# Mutational analysis of a minibinder against a bacterial YlxR domain

The surface covered by the binder, on a bacterial YlxR domain-containing protein, comprised short strands and their adjoining loops, one face of a helix, and the C-terminal tail. The binder was a 77-residue miniprotein that approached it with two helices. Every structure and binding outcome described here was computed rather than measured.

Target sequence: MGAEQRQIPARTCVLCRNRRQKDVLFRIVRTPEGDIVFDKTGKLNGRGAYVCRDDGCWDDDVYRGKLQAALKIEIDDSTFKLLYRSINSVIDE

Starting binder: SRELAEKEARYLRLIAHYQRILRRVQRYRARALKQGNSKRNRFRIDMATERIEVAQAYIAHFKRRLAEVRRLMAAQQ

Modelled complex:
């Protein structure tokens, strides 16, 4: 009954559909106001989707469509590209 | 209305949040610029520059949303 072994939860990247441990995924959230942002803390309110940083997940309009479906909102190209830039700039040095 | 005032407050908080990030990353970049020309240090400078640009883009976006909320507040009284 007790947790003998700690495991990091797995989630599915909505873009490539690969299951990955949550600590290598990035939460994108649609806020109640309809803004779409990278949720670094995991604490923002709204509908969330998990994505990986792999270039192949972000290079294709098909993948923008998948994020739109997951968040149930239209995402223009500039918003999609800003999200990618946001997750790629998370280097704490 | 109360709903619009709550939206205004949320956008003000988001703007302040990204402004704090912007100032922190600007200071980090300024320090890195003083530390020499290694490949690793150039990478740090480039990443800080990108993070500054991302923060500025979010600030601009939320300022536009705030302005829209304030126009609606003014139109209602």
């Amino acid at each position: 009954m007790g947790a003998e072994q700690r495991q990091i939860p797995a989630r599915t990247c909505v873009l490539c559909r690969n299951r990955r441990q949550k600590d290598v995924l990035f939460r994108i959230v649609r806020t109640p106001e309809g803004d779409i942002v990278f949720d670094k803390t995991g604490k923002l309110n709204g509908r969330g989707a998990y994505v990986c940083r792999d270039d192949g997940c972000w290079d294709d309009d098909v993948y923008r469509g998948k994020l739109q479906a997951a968040l149930k909102i239209e995402i223009d190209d500039s918003t999609f590209k800003l999200l990618y830039r946001s997750i790629n700039s998370v280097i704490d040095e | 209305s109360r709903e619009l005032a709550e939206k205004e407050a949320r956008y003000l908080r988001l703007i302040a949040h990204y402004q704090r990030i912007l100032r922190r990353v600007q200071r980090y970049r300024a320090r890195a610029l003083k530390q020499g020309n290694s490949k690793r240090n150039r990478f740090r400078i480039d990443m800080a520059t990108e993070r500054i640009e991302v923060a500025q883009a979010y600030i601009a976006h939320f300022k536009r949303r705030l302005a829209e909320v304030r126009r609606l507040m003014a139109a209602q009284q």

In the starting model, binder helix 1 lay beside target Glu33 and Asp35, while helix 2 ran from Asp35 across Leu82, Arg85 and Ser86 to Ser89 and Ile91. Each round mutated the working design, the best found up to that point, and was judged against it. All mutated residues belong to the binder.

## Helix 1 and the acidic patch

Round 1 introduced Ala32→Leu at a helix 1 position with no lasting target contact. By the model's reckoning, the variant bound about as well as the starting design, which was retained. Leucine made no lasting contact either, a likely reason for the indifference, although binder Arg51 now reached target Glu93.

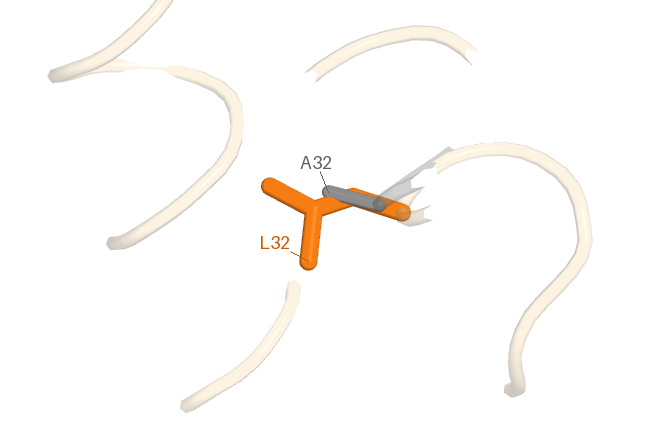
Ala32→Leu, with no target residue near enough to draw; close-ups show old side chains in gray, new ones in orange and target residues in blue. The close-ups each come from a single predicted structure, whose polar contacts are dashed; some don't hold up in repeat predictions, and the text doesn't count them.

Round 2 combined Tyr11→Arg/Arg13→Ala. Tyr11 had rested against target Glu33 and Asp35, hydrogen-bonding to the latter, whereas Arg13 had no steady partner. Predicted binding rose, and the variant became the working design. Arg11 formed a salt bridge with Asp35, and binder Leu14 settled against Asp35 and Val37, while binder His61 lost its hydrogen bond to Asp35. Charge pairing may have helped, but the two mutations were not separated.

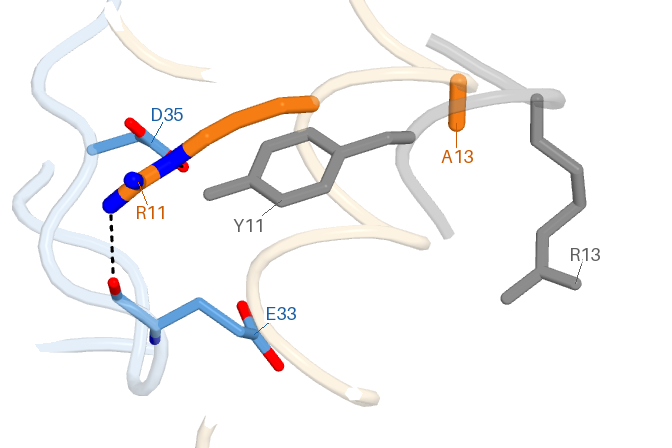
Tyr11→Arg/Arg13→Ala, with target Glu33 and Asp35.

## The two ends of the target helix

Round 3 made Arg51→Asn in helix 2, where the arginine had leaned on target Ser89. The modelled grip was far looser, and the mutation was dropped. The variant could not be placed reliably on the target, leaving no contacts to explain the loss.

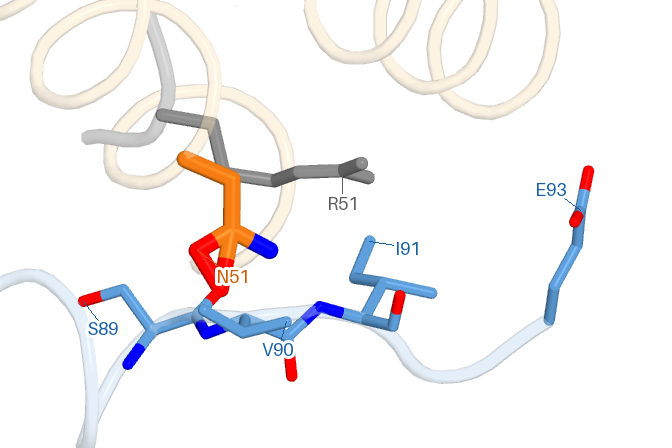
Arg51→Asn, with target Ser89, Val90, Ile91 and Glu93.

Round 4 tested His61→Gln, at a residue that now only grazed target Thr79. The change appeared to hurt predicted binding badly and was discarded. No dependable binding mode emerged, and so slight an original contact did not account for the effect.

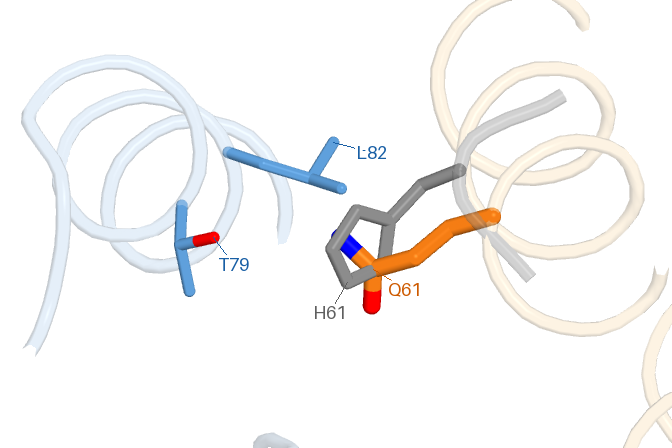
His61→Gln, with target Thr79 and Leu82.

## The strands, Lys40 and the tail

Round 5, Tyr18→Phe, removed the hydroxyl from a helix 1 residue that brushed target Ile91 and Asp92. The model judged the variant a weaker binder, and it was set aside. Phe18 found no steady partner, while contacts from binder Leu14 to Val37 and from binder Tyr58 to Ser86 disappeared, suggesting a poorer overall fit.

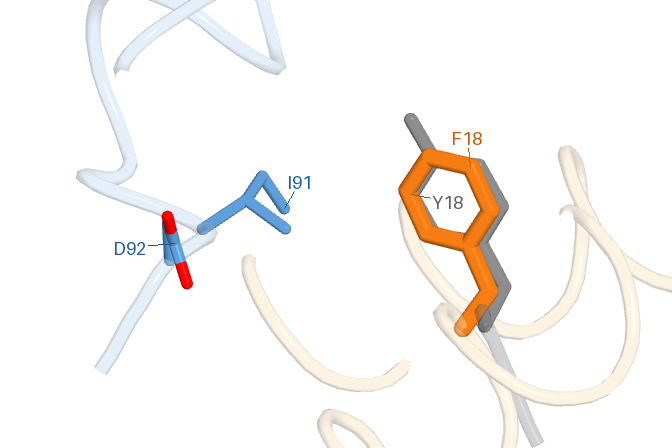
Tyr18→Phe, with target Ile91 and Asp92.

Round 6 combined Arg11→Tyr/Tyr18→Phe/Arg51→Glu/Ala55→His. Arg11 had paired with target Asp35, Tyr18 had skimmed Ile91 and Asp92, Arg51 had lain against Ser89, and Ala55 had just reached Ile91. Computed binding went up, and all four mutations entered the working design.

The binder had shifted on the target. Tyr11 recovered its hydrogen bond to Asp35, Phe18 sat against Val37, Glu51 formed a salt bridge with Lys40, and His55 had no steady contact. Binder His17 also gained Thr41 and Leu44. No single mutation could be credited, but the new placement apparently offered Phe18 a hydrophobic partner that it had lacked in round 5.

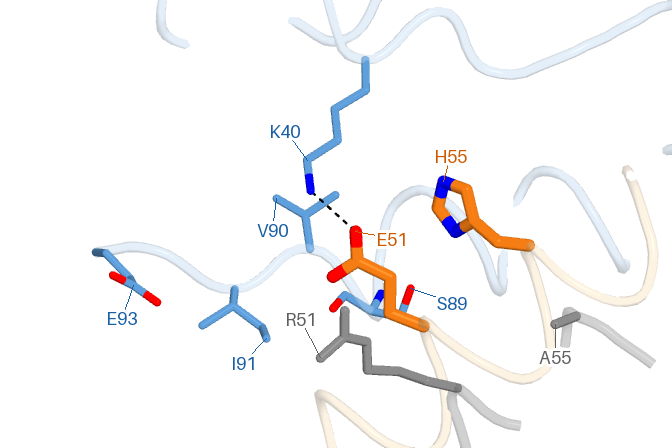
Arg51→Glu/Ala55→His, with target Lys40, Ser89 and Ile91.

Round 7 applied Phe18→Tyr/Glu51→Arg to the residues contacting target Val37 and Lys40, respectively. The predicted grip loosened, so the round 6 design stood. Tyr18 only brushed Val37 and Phe38, Arg51 met Ser89 but brought a positive charge close to Lys40, and binder His17 lost Thr41 and Leu44. Poorer packing and repulsion were both plausible causes.

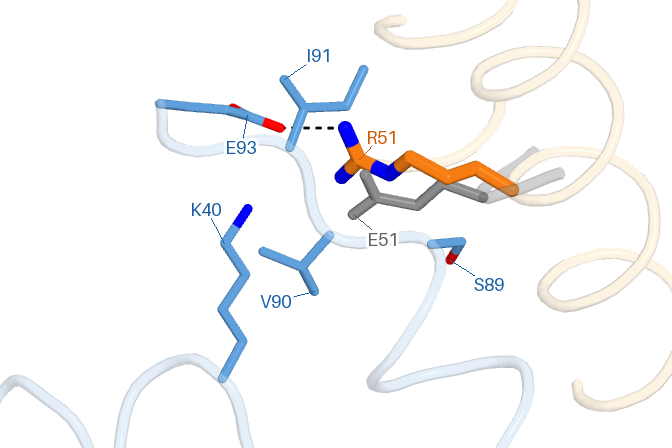
Glu51→Arg, with target Lys40 and Ser89.

## Along helix 1

Round 8, Lys7→Glu, reversed the charge of a residue in marginal contact with target Glu33. In the prediction this seemed very harmful to binding, and lysine was kept. Glu7 lay against Glu33, so repulsion between the carboxylates was the likely cause. Even a lightly contacting position could evidently be sensitive to charge.

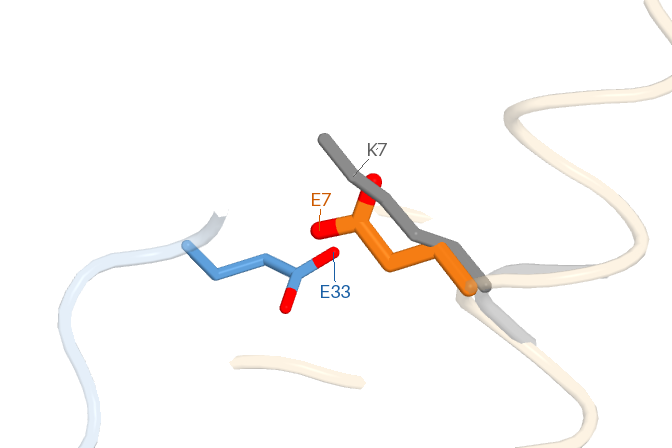
Lys7→Glu beside target Glu33, with the old binder laid onto the new pose.

Round 9 examined Phe18→Tyr alone, at the ring that rested on target Val37. The variant was computed to be a far weaker binder and was rejected. Tyr18 hydrogen-bonded to the backbone of Phe38 but gave up the Val37 packing, and binder His17 again lost Thr41 and Leu44. Added contacts with Val90 and Ile91 did not compensate. In this placement, satisfying the hydroxyl probably disturbed the neighbouring fit, though the contacts left unclear why the loss exceeded that of round 7.

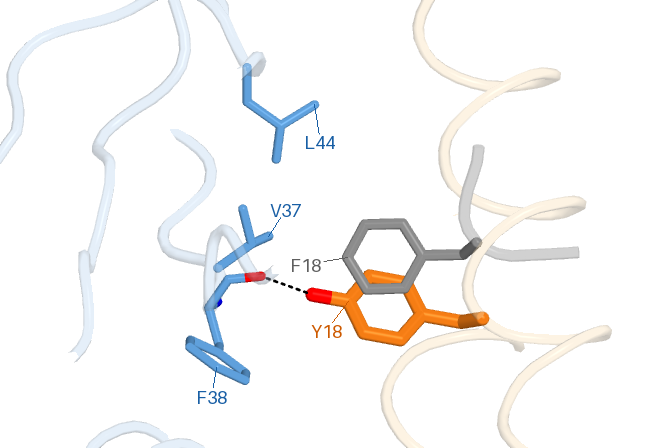
Phe18→Tyr, with target Val37, Phe38 and Leu44.

## The centre of the interface

Round 10 combined Phe18→Leu/Arg24→Leu/Glu53→Ala/Val54→His. Phe18 had contacted target Val37, Arg24 had stood near the like charge of Lys40, Glu53 had paired with Arg85, and Val54 had nestled among Leu82, Arg85 and Ser86. Predicted binding fell steeply, and none of the mutations was kept. The model found no trustworthy arrangement of the complex. A smaller side chain at Val37, a lost salt bridge or crowding by histidine could each have contributed.

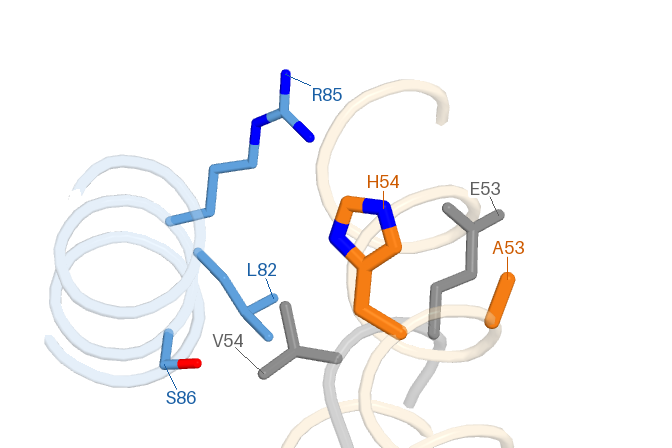
Glu53→Ala/Val54→His, with target Leu82, Arg85 and Ser86.

Round 11 paired Tyr58→Ser/Phe62→Tyr. Tyr58 had spanned target Val37 and Leu82 and hydrogen-bonded to Ser86, while Phe62 had covered Asp35 and Val37. The modelled hold was much looser, and the working design was unchanged. The variant's position was uncertain. Serine could hardly fill the space of an aromatic ring, but its effect was confounded with that of the hydroxyl added at position 62.

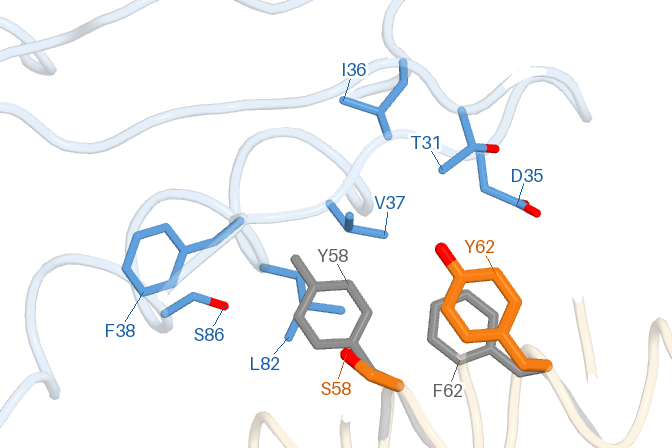
Tyr58→Ser/Phe62→Tyr laid onto the earlier design's pose, with target Asp35, Val37, Leu82 and Ser86.

Round 12 made Val54→Asn, at the side chain seated among target Leu82, Arg85 and Ser86. The mutation seemed to damage predicted binding severely and was not adopted. No reliable complex was obtained. Since asparagine is close to valine in size, the likely problem was enclosing a polar amide where a nonpolar group had fitted.

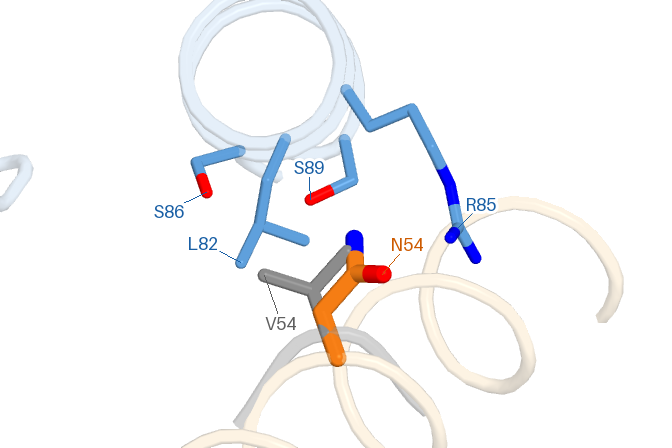
Val54→Asn laid onto the earlier design's pose, with target Leu82, Arg85, Ser86 and Ser89.

## Asp35 and Ser89

Round 13, Tyr11→Leu, replaced the residue that touched target Glu33 and hydrogen-bonded to Asp35. The model rated the variant a much weaker binder, and tyrosine stayed. Leu11 still met Glu33 but no longer engaged Asp35. Both tyrosine and arginine had offered that carboxylate a hydrogen-bond donor, which was probably what leucine lacked.

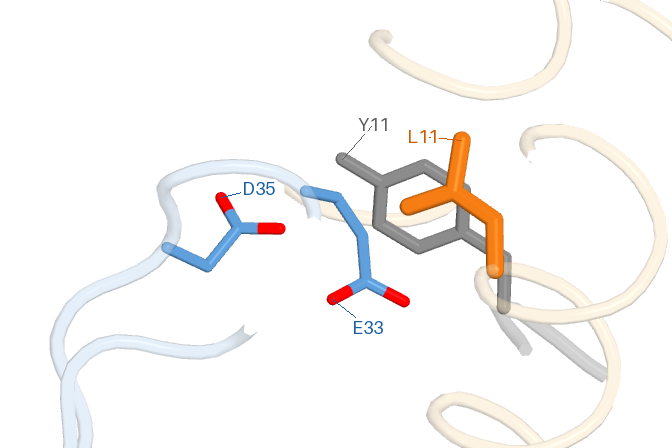
Tyr11→Leu, with target Glu33 and Asp35.

Round 14 tested Glu51→Asn, at the salt-bridge partner of target Lys40. Predicted binding increased, and the variant became the working design. Asn51 lay against Ser89 and hydrogen-bonded to both its side chain and its backbone, while binder Val25 gained Ile91. These close polar contacts apparently outweighed the salt bridge. The same residue had fared very poorly in round 3, so its value presumably depended on the mutations and shift of round 6.

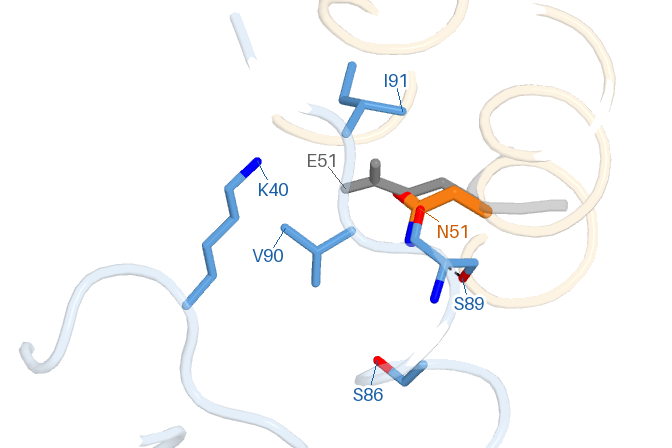
Glu51→Asn, with target Lys40, Ser89 and Ile91.

Round 15 combined Arg10→Lys/Ala48→Val/Asn51→Ile/Glu53→Met. Arg10 had touched target Pro32 and paired with Glu33, Ala48 had grazed Ile91, Asn51 had bonded to Ser89, and Glu53 had paired with Arg85. The computed grip was far looser, and the set was discarded. No convincing placement was found. Isoleucine and methionine could not reproduce the polar interactions they replaced, a possible but unisolated cause.

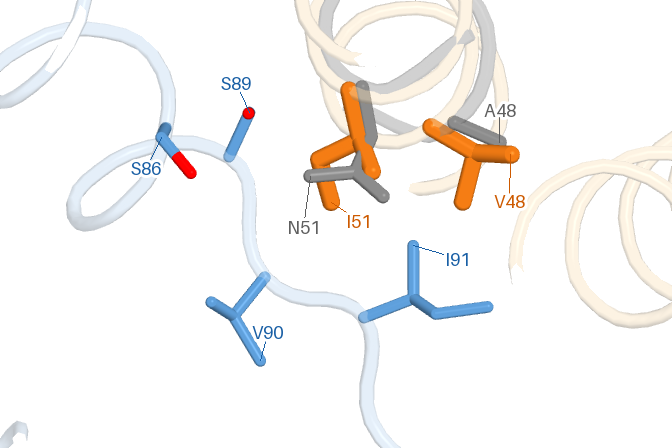
Ala48→Val/Asn51→Ile laid onto the earlier design's pose, with target Ser89, Val90 and Ile91.

Round 16 introduced Arg10→Met/Tyr28→Ala/Ala48→Glu/Asn51→His. Positions 10, 48 and 51 began with the contacts just described, and Tyr28 had lain across target Ile91 and Glu93. Together the mutations appeared highly detrimental to predicted binding, and none was retained. The model again failed to settle on a complex. Losing the Glu33 salt bridge, uncovering Ile91 or disturbing the bonds to Ser89 might each have mattered.

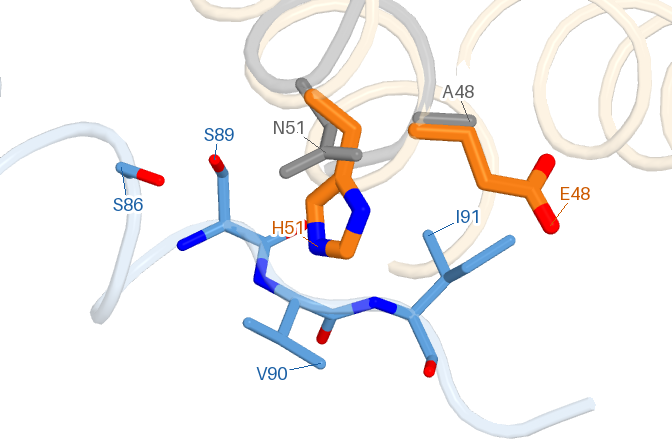
Ala48→Glu/Asn51→His laid onto the earlier design's pose, with target Ser89, Val90 and Ile91.

## The C-terminal half of helix 2

Round 17 made Arg71→Ala at a position without sustained target contact. The variant was modelled as about equal in binding to the working design, which remained in place. Alanine likewise had no partner, consistent with a site outside the interface, although binder Glu50 gained some packing against target Arg85.

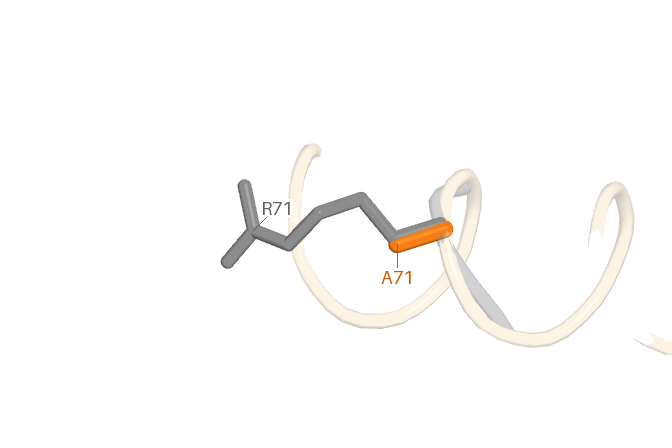
Arg71→Ala, with no target residue close enough to draw.

Round 18 tested Phe62→Tyr alone, at the ring covering target Asp35 and Val37. Predicted binding dropped sharply, and phenylalanine was kept. Tyr62 hydrogen-bonded to Asp35 but lost Val37, while binder Tyr11 and His61 both lost their hydrogen bonds to Asp35. The hydroxyl seemed to displace existing partners of the carboxylate, so this mutation might alone have explained round 11.

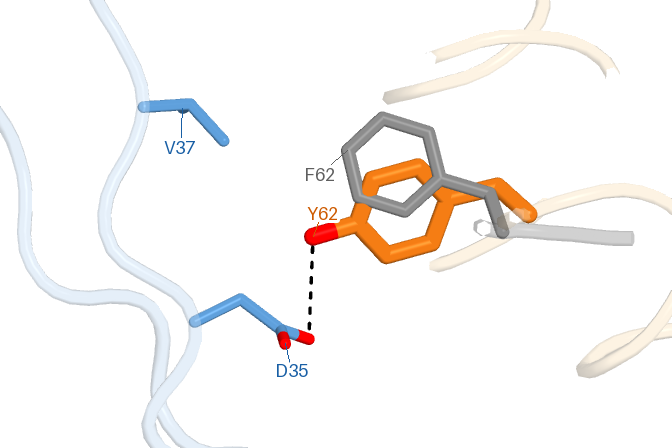
Phe62→Tyr, with target Asp35 and Val37.

## The resulting design

The best design overall was that of round 14, which carried Arg13→Ala/Tyr18→Phe/Arg51→Asn/Ala55→His relative to the start. It was predicted to bind far better than the starting design, and its interface was modelled with confidence.

Final binder: SRELAEKEARYLALIAHFQRILRRVQRYRARALKQGNSKRNRFRIDMATENIEVHQAYIAHFKRRLAEVRRLMAAQQ

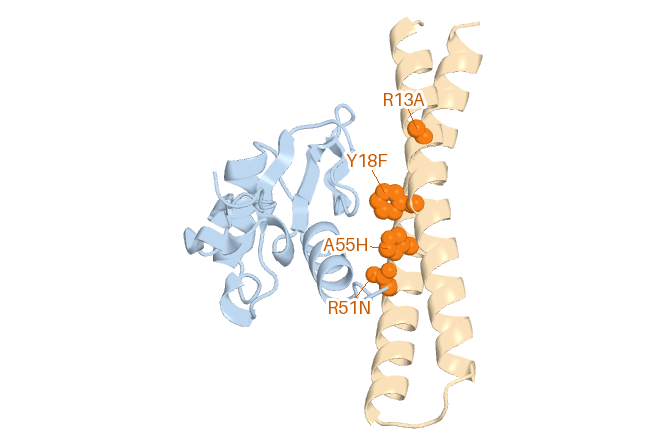
The whole final complex, with the target in pale blue, the binder in pale orange and side chains that differ from the start as orange spheres.

## What the target wants from a binder

At the acidic patch, the predictions favored a positive residue at binder position 7, near target Glu33, and a donor for Asp35 at position 11, tyrosine in the final design. They also favored keeping His61. At the centre they favored nonpolar side chains: Phe18 and Phe62 against target Val37, and a compact Val54 against the helix. Toward the tail they favored Asn51, hydrogen-bonded to target Ser89. The preferences at positions 18 and 51 emerged only after the binder had shifted.

Binder Arg10 and Glu53 supplied salt bridges to Glu33 and Arg85, Tyr58 spanned Val37 and Leu82, and Tyr28 covered Ile91, but these were mutated only in combination, so their individual importance remained uncertain. Positions 32 and 71 tolerated the changes tried.

In the final placement, the predictions argued against an acid at position 7, leucine at 11, a polar amide at 54, and hydroxyls on the rings at 18 and 62, where a new hydrogen bond came at the expense of existing contacts.